Recognition of a Rhodococcus STAS domain by a helical minibinder

The target was a STAS domain-containing protein from Rhodococcus, and the sequence used may represent only one domain of it. Its site lay mostly on helices, where nonpolar side chains were interspersed with serines, glutamates and accessible backbone groups.

Target sequence: MKTVLGARPTRRAPAEKPALFSWAVEPEHGRLSVDSAPAADGILVVRISGDIDVTTLPSFGSHLEEAIDERLPFVLDLTDVQFFCASALPVLEIMSARAHRLAVPWAVTGNNALRRPLTAMNMAAAIPFCTDLEDAFRLVAGGMRQGGRSA

Starting minibinder, 90 residues: SFSMEELLLAILVTLLKRVRKYVDEEDMKELEKAIEEGDIKKAAVIALNALQKASKKLYEDSDVPDDTKRLMNEVVDELKRAVEKIVKSQ

Computed backbone of the complex, before any changes:
């Protein structure tokens, strides 16, 4: 897994096909937009937009892995994602296990497109889901104290 | 970054653990052997097969909520198409 040197979402720049092959245009992989910005108390907000479907799952997983491997506390903000394929749920679970192993405090916030499937698959305990950003920050901040020097 | 094959296998294994109650133990033994051999594509095919069988039993279980059954069928259909693509890729 490539984890160093933040590759931009466009590092797999599309090869534009000649117009005479317009029927053969292949979609690009990794059509997710990812924006990372610092917020209060050293917590990052990693915001993803676009559709999370089977073709973007590797990009989704890679961006999550990169965020976790930075070892900084973060909130994954998925509120602008309108479509989650069902297979995105186990990806979140896999990454939650990684964050746990690396002691990285994190939380995910999103909308009903994510909340309802999480409940239906009984994954709510495994994935730190919050209904709004404020609660996500509180959860992450609490994890920083538990993982550090507070008891 | 993940290769598609490695990600699909990880997804399949995670789901098999969640529905372990319905999983054929012989399928798990075959899967473990393929993983030990390092044959990721073969392991993904074995895991998909095991998950499809487990999903059918889950669907027939009257104690499982309808939402769970529908979502599991969606996941299995998505993964079937994805595994088929990696088997056909060069």
């Amino acid at each position: 897994m490539k984890t160093v040197l933040g590759a931009r979402p466009t590092r797999r720049a599309p090869a534009e096909k000649p117009a005479l092959f317009s029927w053969a245009v292949e979609p690009e992989h990794g059509r997710l937009s990812v924006d990372s910005a610092p917020a209060a108390d050293g917590i990052l907000v990693v915001r993803i937009s676009g559709d999370i479907d089977v073709t973007t799952l590797p990009s989704f997983g890679s961006h999550l892995e990169e965020a976790i491997d930075e070892r900084l506390p973060f909130v994954l903000d998925l509120t602008d994602v309108q479509f989650f394929c069902a297979s995105a749920l186990p990806v979140l679970e896999i990454m939650s296990a990684r964050a746990h192993r690396l002691a990285v405090p994190w939380a995910v916030t999103g909308n009903n497109a994510l909340r309802r499937p999480l409940t239906a698959m009984n994954m709510a305990a495994a994935i730190p889901f919050c209904t709004d950003l404020e609660d996500a920050f509180r959860l992450v901040a609490g994890g920083m104290r538990q993982g550090g020097r507070s008891a | 970054s993940f290769s598609m094959e490695e990600l699909l296998l990880a997804i399949l294994v995670t789901l098999l653990k969640r529905v372990r109650k319905y999983v054929d133990e012989e399928d798990m033994k075959e899967l473990e052997k393929a993983i030990e051999e390092g044959d990721i594509k073969k392991a993904a095919v074995i895991a998909l097969n095991a998950l499809q069988k487990a999903s059918k039993k889950l669907y027939e279980d009257s104690d499982v909520p309808d939402d769970t059954k529908r979502l599991m069928n969606e996941v299995v259909d998505e993964l079937k198409r994805a595994v088929e693509k990696i088997v056909k890729s060069q």

The binder's opening loop and first helix lay across target residues L57 to E65 and P90 to M95, while its fourth helix reached from A120 and M121 to A86 and S87 of the target. All structures and binding effects described here were predicted by computation, and none was measured. Each variant was made from the current lead, meaning the best design up to that point.

The first variant carried L71V in the fourth helix, where leucine had rested against target P117 and M121. Computed binding went up, and the variant became the current lead. Valine kept both contacts, and binder S1 gained a distant backbone hydrogen bond to target E65. The shorter nonpolar side chain may have fitted more easily, although the local contacts did not explain the gain.

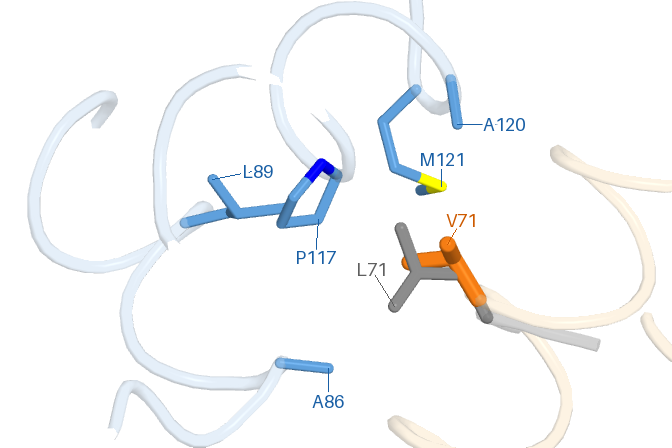
L71V near target A86, L89, P117, A120 and M121, with the old side chain gray, the new one orange and target residues blue. Here and below, any dashes link polar atoms that lie close in one sampled model; the text follows the consensus of the predictions, so the two can differ.

A44L altered an alanine in the third helix that had no lasting contact with the target. It was predicted to be neutral and was not kept. Leucine made no steady contact either, so its extra nonpolar surface presumably had nothing to offer. The hydrogen bond from binder S1 to target E65 disappeared, suggesting that it mattered little.

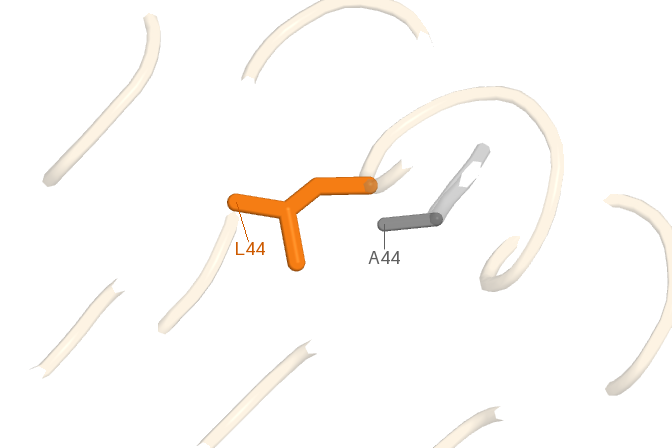
A44L, with no target residue near enough to be drawn.

The next variant combined M4Y, D67L and E78I. Binder M4 had touched target P58, and D67 had grazed target A120. Binder E78 had lain against target V54, C85 and A86, hydrogen bonding to the backbone of A86 and S87 and to the S87 side chain. The variant was predicted to bind far more weakly, and no reliable complex emerged. Isoleucine cannot reproduce the glutamate's hydrogen bonds, a plausible cause that could not be separated from the other substitutions.

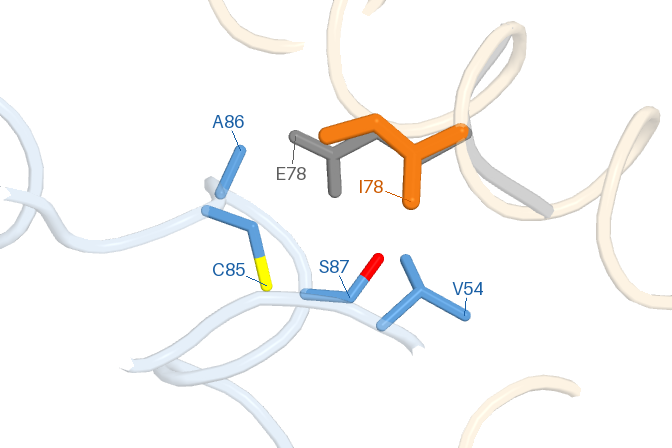
E78I laid onto the earlier design's pose, beside target V54, C85, A86 and S87.

S1W, L7Y and T68P were made together. Binder S1 had formed its backbone hydrogen bond to target E65, L7 had rested on target L57 and P58, and T68 had hydrogen bonded to the backbone of target A120. Computed binding went down sharply. W1 only brushed target S62, Y7 met target P58 and V91, and P68 touched target A120 without the hydrogen bond. Binder F2 also lost contacts with target G61, S62 and E65. The two bulky rings may have displaced the opening loop, and proline may have strained the fourth helix.

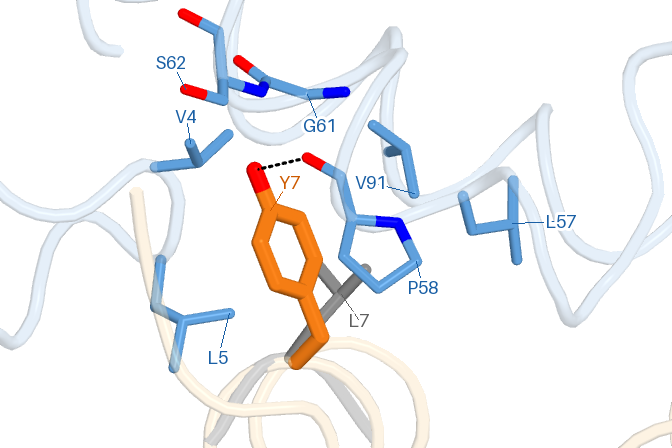
L7Y with the old binder laid onto the new pose, among target residues including L57, P58, G61, S62 and V91.

Another variant brought together F2W, L7I and V75S. Binder F2 had covered target G61, S62, E65 and M95, with a backbone hydrogen bond to S62; L7 had touched target L57 and P58, and V75 target A86. This variant came out ahead in the prediction and became the current lead. W2 kept the phenylalanine's contacts and added a hydrogen bond to target E65, while I7 additionally reached target V91. S75 stayed against target A86 and formed backbone and side-chain hydrogen bonds with target S87. Binder M4 and L79 picked up target T55 and S87, respectively, although S1 lost its hydrogen bond and E78 its packing against target A86. The indole NH and serine hydroxyl probably suited their polar neighbors, but this comparison could not apportion the credit.

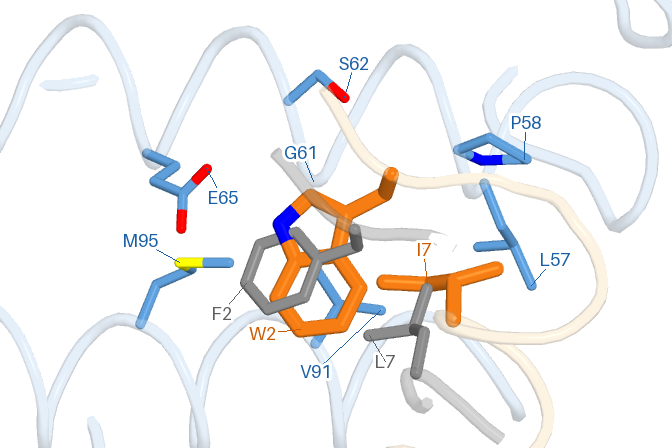
F2W and L7I with target L57, P58, G61, S62, E65, V91 and M95.

S3Y replaced a loop serine that had only skimmed target P58. Computed binding was essentially unchanged, and the current lead stood. Tyrosine likewise skimmed P58. Binder V13 and K17 gained contact with target L5, while W2 and R18 lost packing against target E65 and E93, respectively. These changes may have offset one another or simply counted for little.

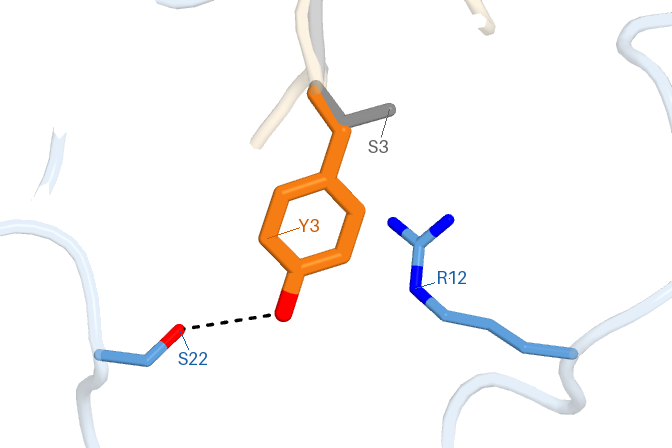
S3Y with the old binder laid onto the new pose, near target R12 and S22.

W2G, V71W and E78L changed three separate contact points: W2 on the target patch around S62 and E65, V71 on target P117 and M121, and E78 at target A86 and S87. The variant was expected to be a much weaker binder and could not be placed with confidence. Loss of the loop's ring, crowding at position 71 and loss of the glutamate's hydrogen bonds could each have contributed.

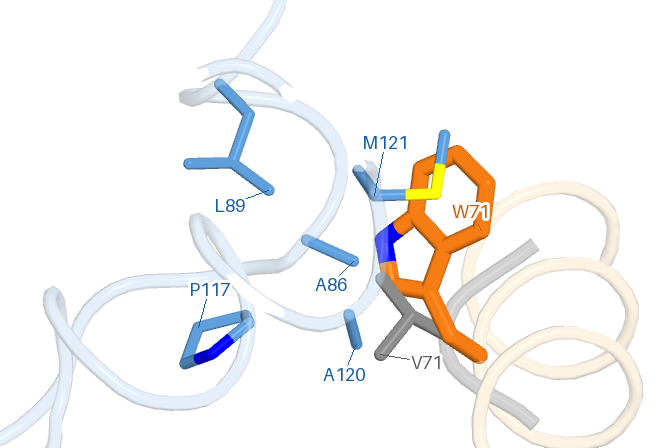
V71W laid onto the earlier design's pose, beside target A86, L89, P117, A120 and M121.

M4A shortened a methionine at the start of the first helix that had lain against target T55 and P58. The substitution was predicted to be strongly deleterious. The binder shifted, bringing A4 against target W23 and V71 against target A120, while W2 lost packing on target G61 and S62 and I7 left target V91. Methionine's long, flexible side chain apparently helped to seat this whole end of the binder.

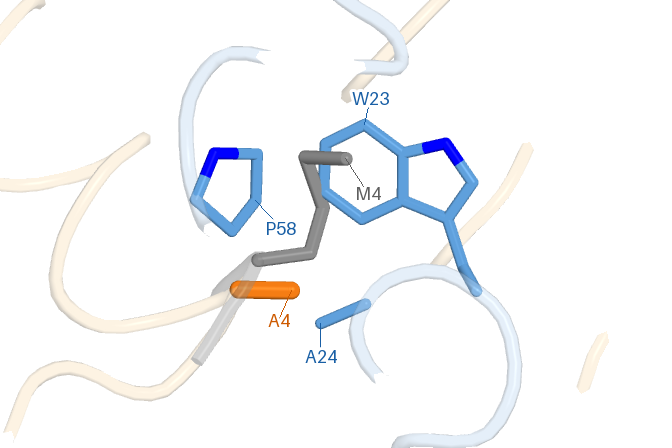
M4A with the old binder laid onto the new pose, near target W23, A24 and P58.

R18V replaced a first-helix arginine that had touched target E93 and M123, formed a salt bridge with E93, and hydrogen bonded to the backbone of target M121 and N122. Computed binding fell steeply, leaving no dependable model of the complex. Valine has neither the reach, the charge nor the side-chain donors of arginine, which probably served to tie the target's acidic side chain and nearby backbone to one binder position.

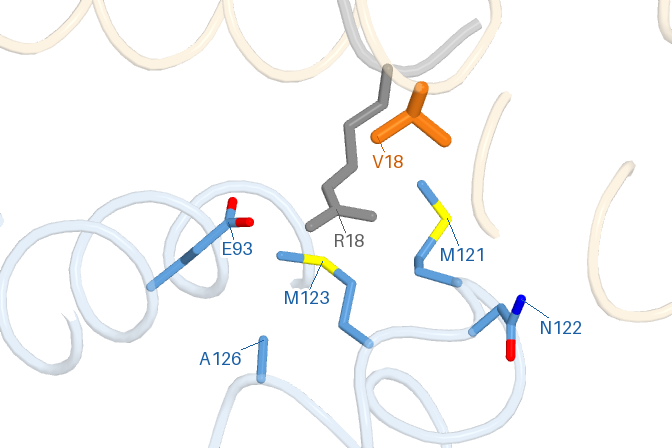
R18V with target E93, M121, N122, M123 and A126.

W2N, I11F and R18F followed as a group. Binder W2 had occupied the patch around target S62, I11 had rested on target P90 and V91, and R18 had paired with target E93. The variant came out far behind in the prediction, with its placement uncertain. Given R18V, losing the arginine may have been enough, since phenylalanine supplies bulk without charge or hydrogen bond donors.

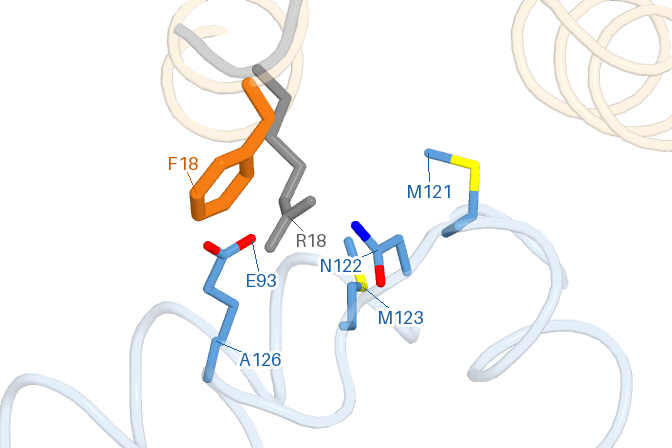
R18F laid onto the earlier design's pose, beside target E93, M121, N122, M123 and A126.

In the variant with L15F, D67M and E78W, the original leucine had touched target P90, the aspartate had grazed target A120, and the glutamate had hydrogen bonded to target A86 and S87. Much weaker binding was predicted, and no trustworthy arrangement was found. Tryptophan is probably a poor substitute for a carboxylate facing backbone groups. As with isoleucine and leucine at position 78, however, the accompanying substitutions left the cause unresolved.

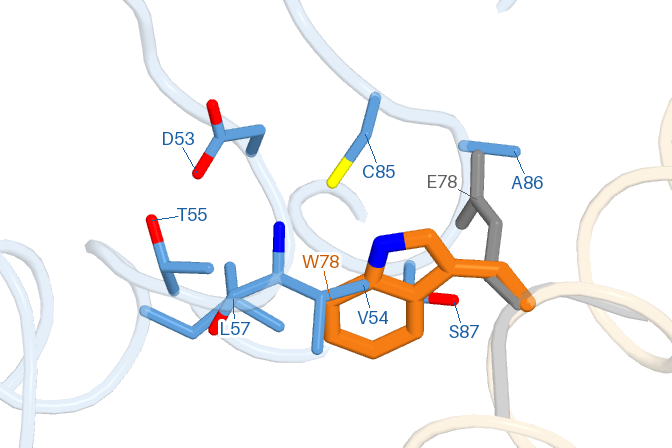
E78W laid onto the earlier design's pose, among target residues including V54, C85, A86 and S87.

S3V, E6Q and T68I were then combined. Binder S3 had made marginal contact with target P58, E6 had no steady partner, and T68 had hydrogen bonded to the backbone of target A120. Together they were predicted to be highly deleterious, and the binder's position became unclear. Removal of the threonine hydroxyl seemed the likeliest cause, because the other two residues had contributed little direct contact.

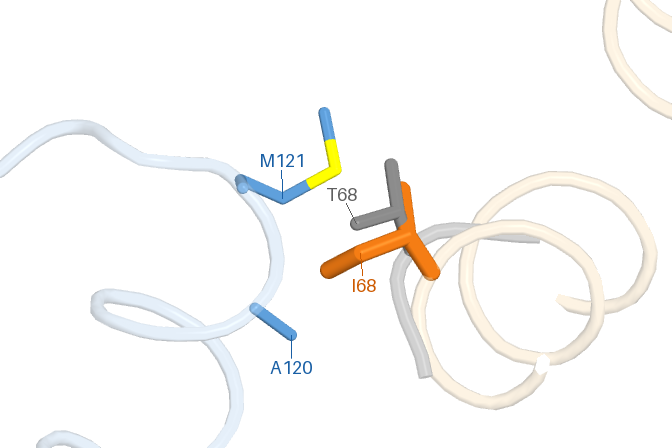
T68I laid onto the earlier design's pose, beside target A120 and M121.

A further variant contained E5V, I11F and V71E. Binder E5 had lacked a consistent contact, whereas I11 had lain on target P90 and V91, and V71 on target P117 and M121. Computed binding went far down, without a reliable pose to inspect. Phenylalanine may have been too large at position 11, and a charge facing proline and methionine would probably have shed water without gaining a partner.

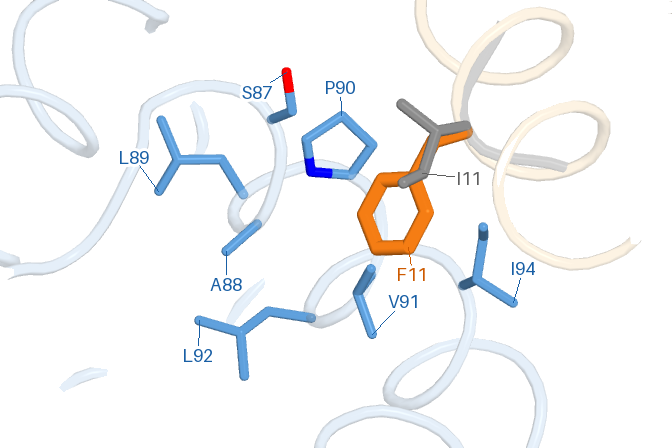
I11F laid onto the earlier design's pose, among target residues including S87, P90, V91 and I94.

A10Y, D67E and L79I altered two residues that had lightly touched target I94 and A120, respectively, and a leucine resting on target S87. The variant was expected to be a far weaker binder. Yet Y10 packed against target I94, E67 formed a salt bridge with target R116, and I79 retained target S87. Binder T14 lost target I94, perhaps displaced by the tyrosine, and W2 and R18 lost some packing. The contacts did not readily explain so large a decline.

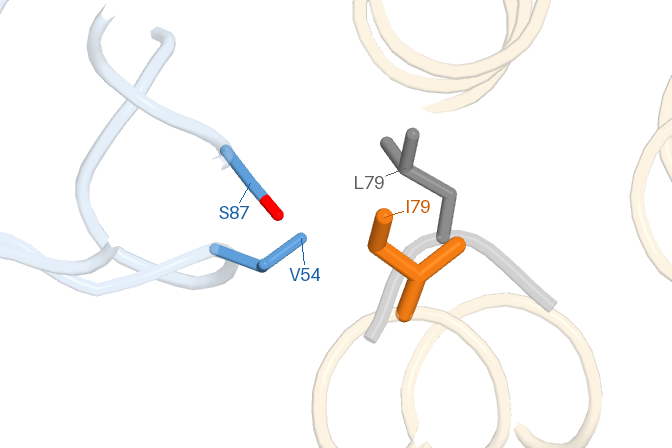
L79I with target V54 and S87.

W2N was next made alone, replacing the ring that had covered target G61, S62, E65 and M95. The variant was predicted to bind more weakly. Asparagine found no stable contact and the binder shifted, with M4 leaving target T55 and I7 exchanging target L57 and V91 for F21. The ability to form hydrogen bonds was apparently insufficient here without a broad surface for packing.

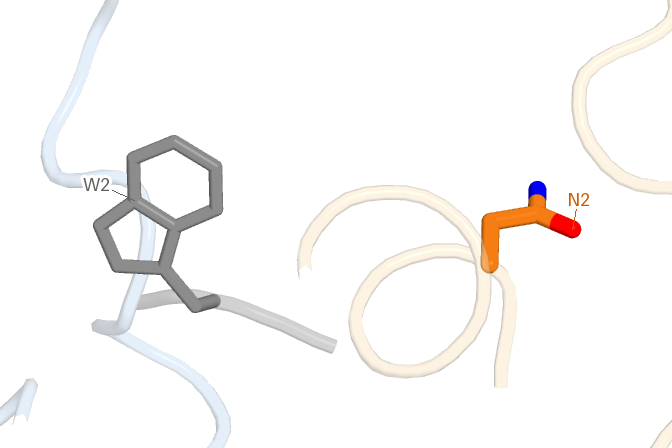
W2N with the old binder laid onto the new pose and no target residue near enough to be drawn.

I7L restored the starting residue where isoleucine had touched target L57, P58 and V91. It came out behind in the prediction. Leucine kept L57 and P58 but missed V91; binder W2 also lost its backbone hydrogen bond to target S62, and M4 and R18 lost some packing. The reversal isolated a predicted benefit of isoleucine in the current lead. Since the two side chains are isomers, the advantage probably lay in where they branch.

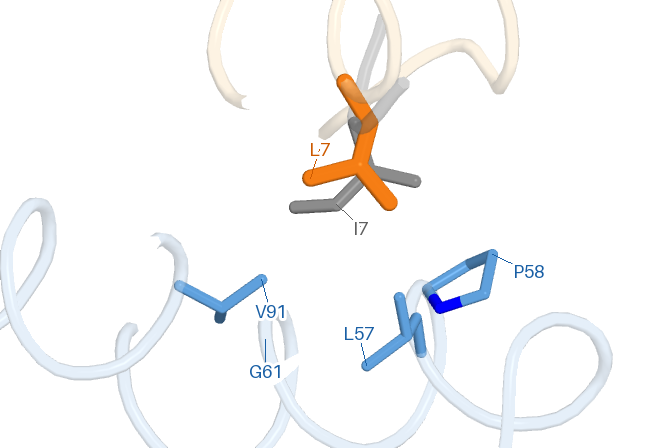
I7L with target L57, P58, G61 and V91.

W2S put serine in place of the tryptophan that had packed across the target's G61 to E65 stretch and M95. Computed binding dropped greatly. The binder moved, S2 merely grazed target W23, and M4 and I7 again lost target T55, L57 and V91. Together with W2N, this suggested that the large ring held its neighbors in register.

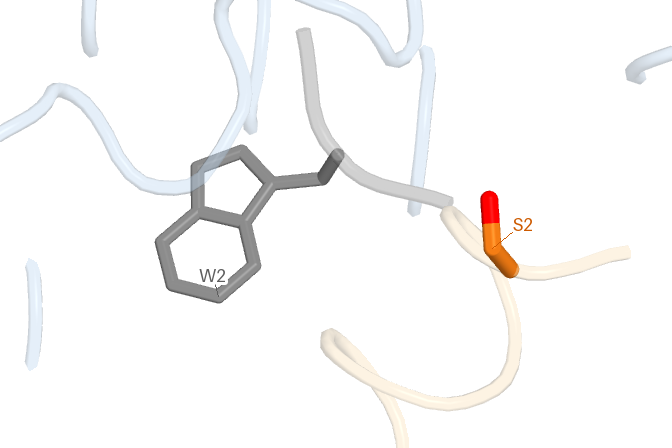
W2S with the old binder laid onto the new pose and no target residue near enough to be drawn.

The best design overall carried L71V together with F2W, L7I and V75S. It was predicted to bind far more tightly than the starting design, and its interface was modelled with confidence.

Final sequence: SWSMEEILLAILVTLLKRVRKYVDEEDMKELEKAIEEGDIKKAAVIALNALQKASKKLYEDSDVPDDTKRVMNESVDELKRAVEKIVKSQ

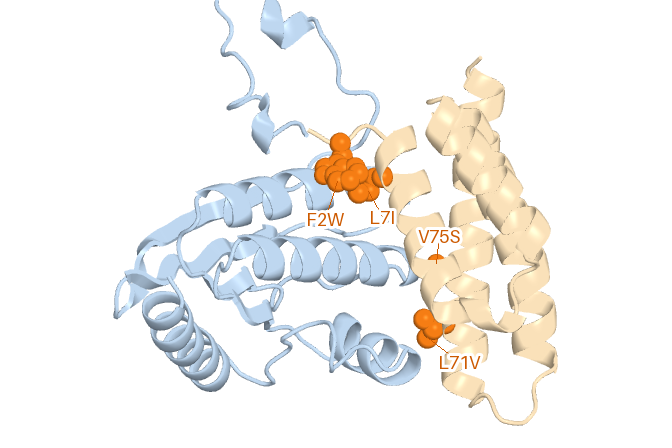
The final complex, with the target pale blue, the binder pale orange and side chains that differ from the start as orange spheres.

For this target, the predictions favored a well-packed amino-terminal end: tryptophan at binder position 2 over target G61, S62, E65 and M95, methionine at 4 against target T55 and P58, and isoleucine at 7 reaching target V91. They also favored arginine at 18, joining target E93 to the backbone of M121 and N122. Single substitutions supported all four choices. Between them, binder I11, T14 and L15 covered the surface around target P90.

On the fourth helix, the predictions preferred compact, nonpolar valine to leucine at position 71, facing target P117 and M121. They also favored designs with hydrogen-bonding side chains on either side, namely T68 toward target A120, and S75 and E78 toward target S87, although that evidence came only from combined substitutions. They argued against small residues at binder positions 2 and 4 and against losing the arginine, and more tentatively against aromatic bulk at 11 or 71, charge at 71, and nonpolar replacements at 68 or 78. Enlarging the peripheral residues at 3 and 44 brought no predicted gain.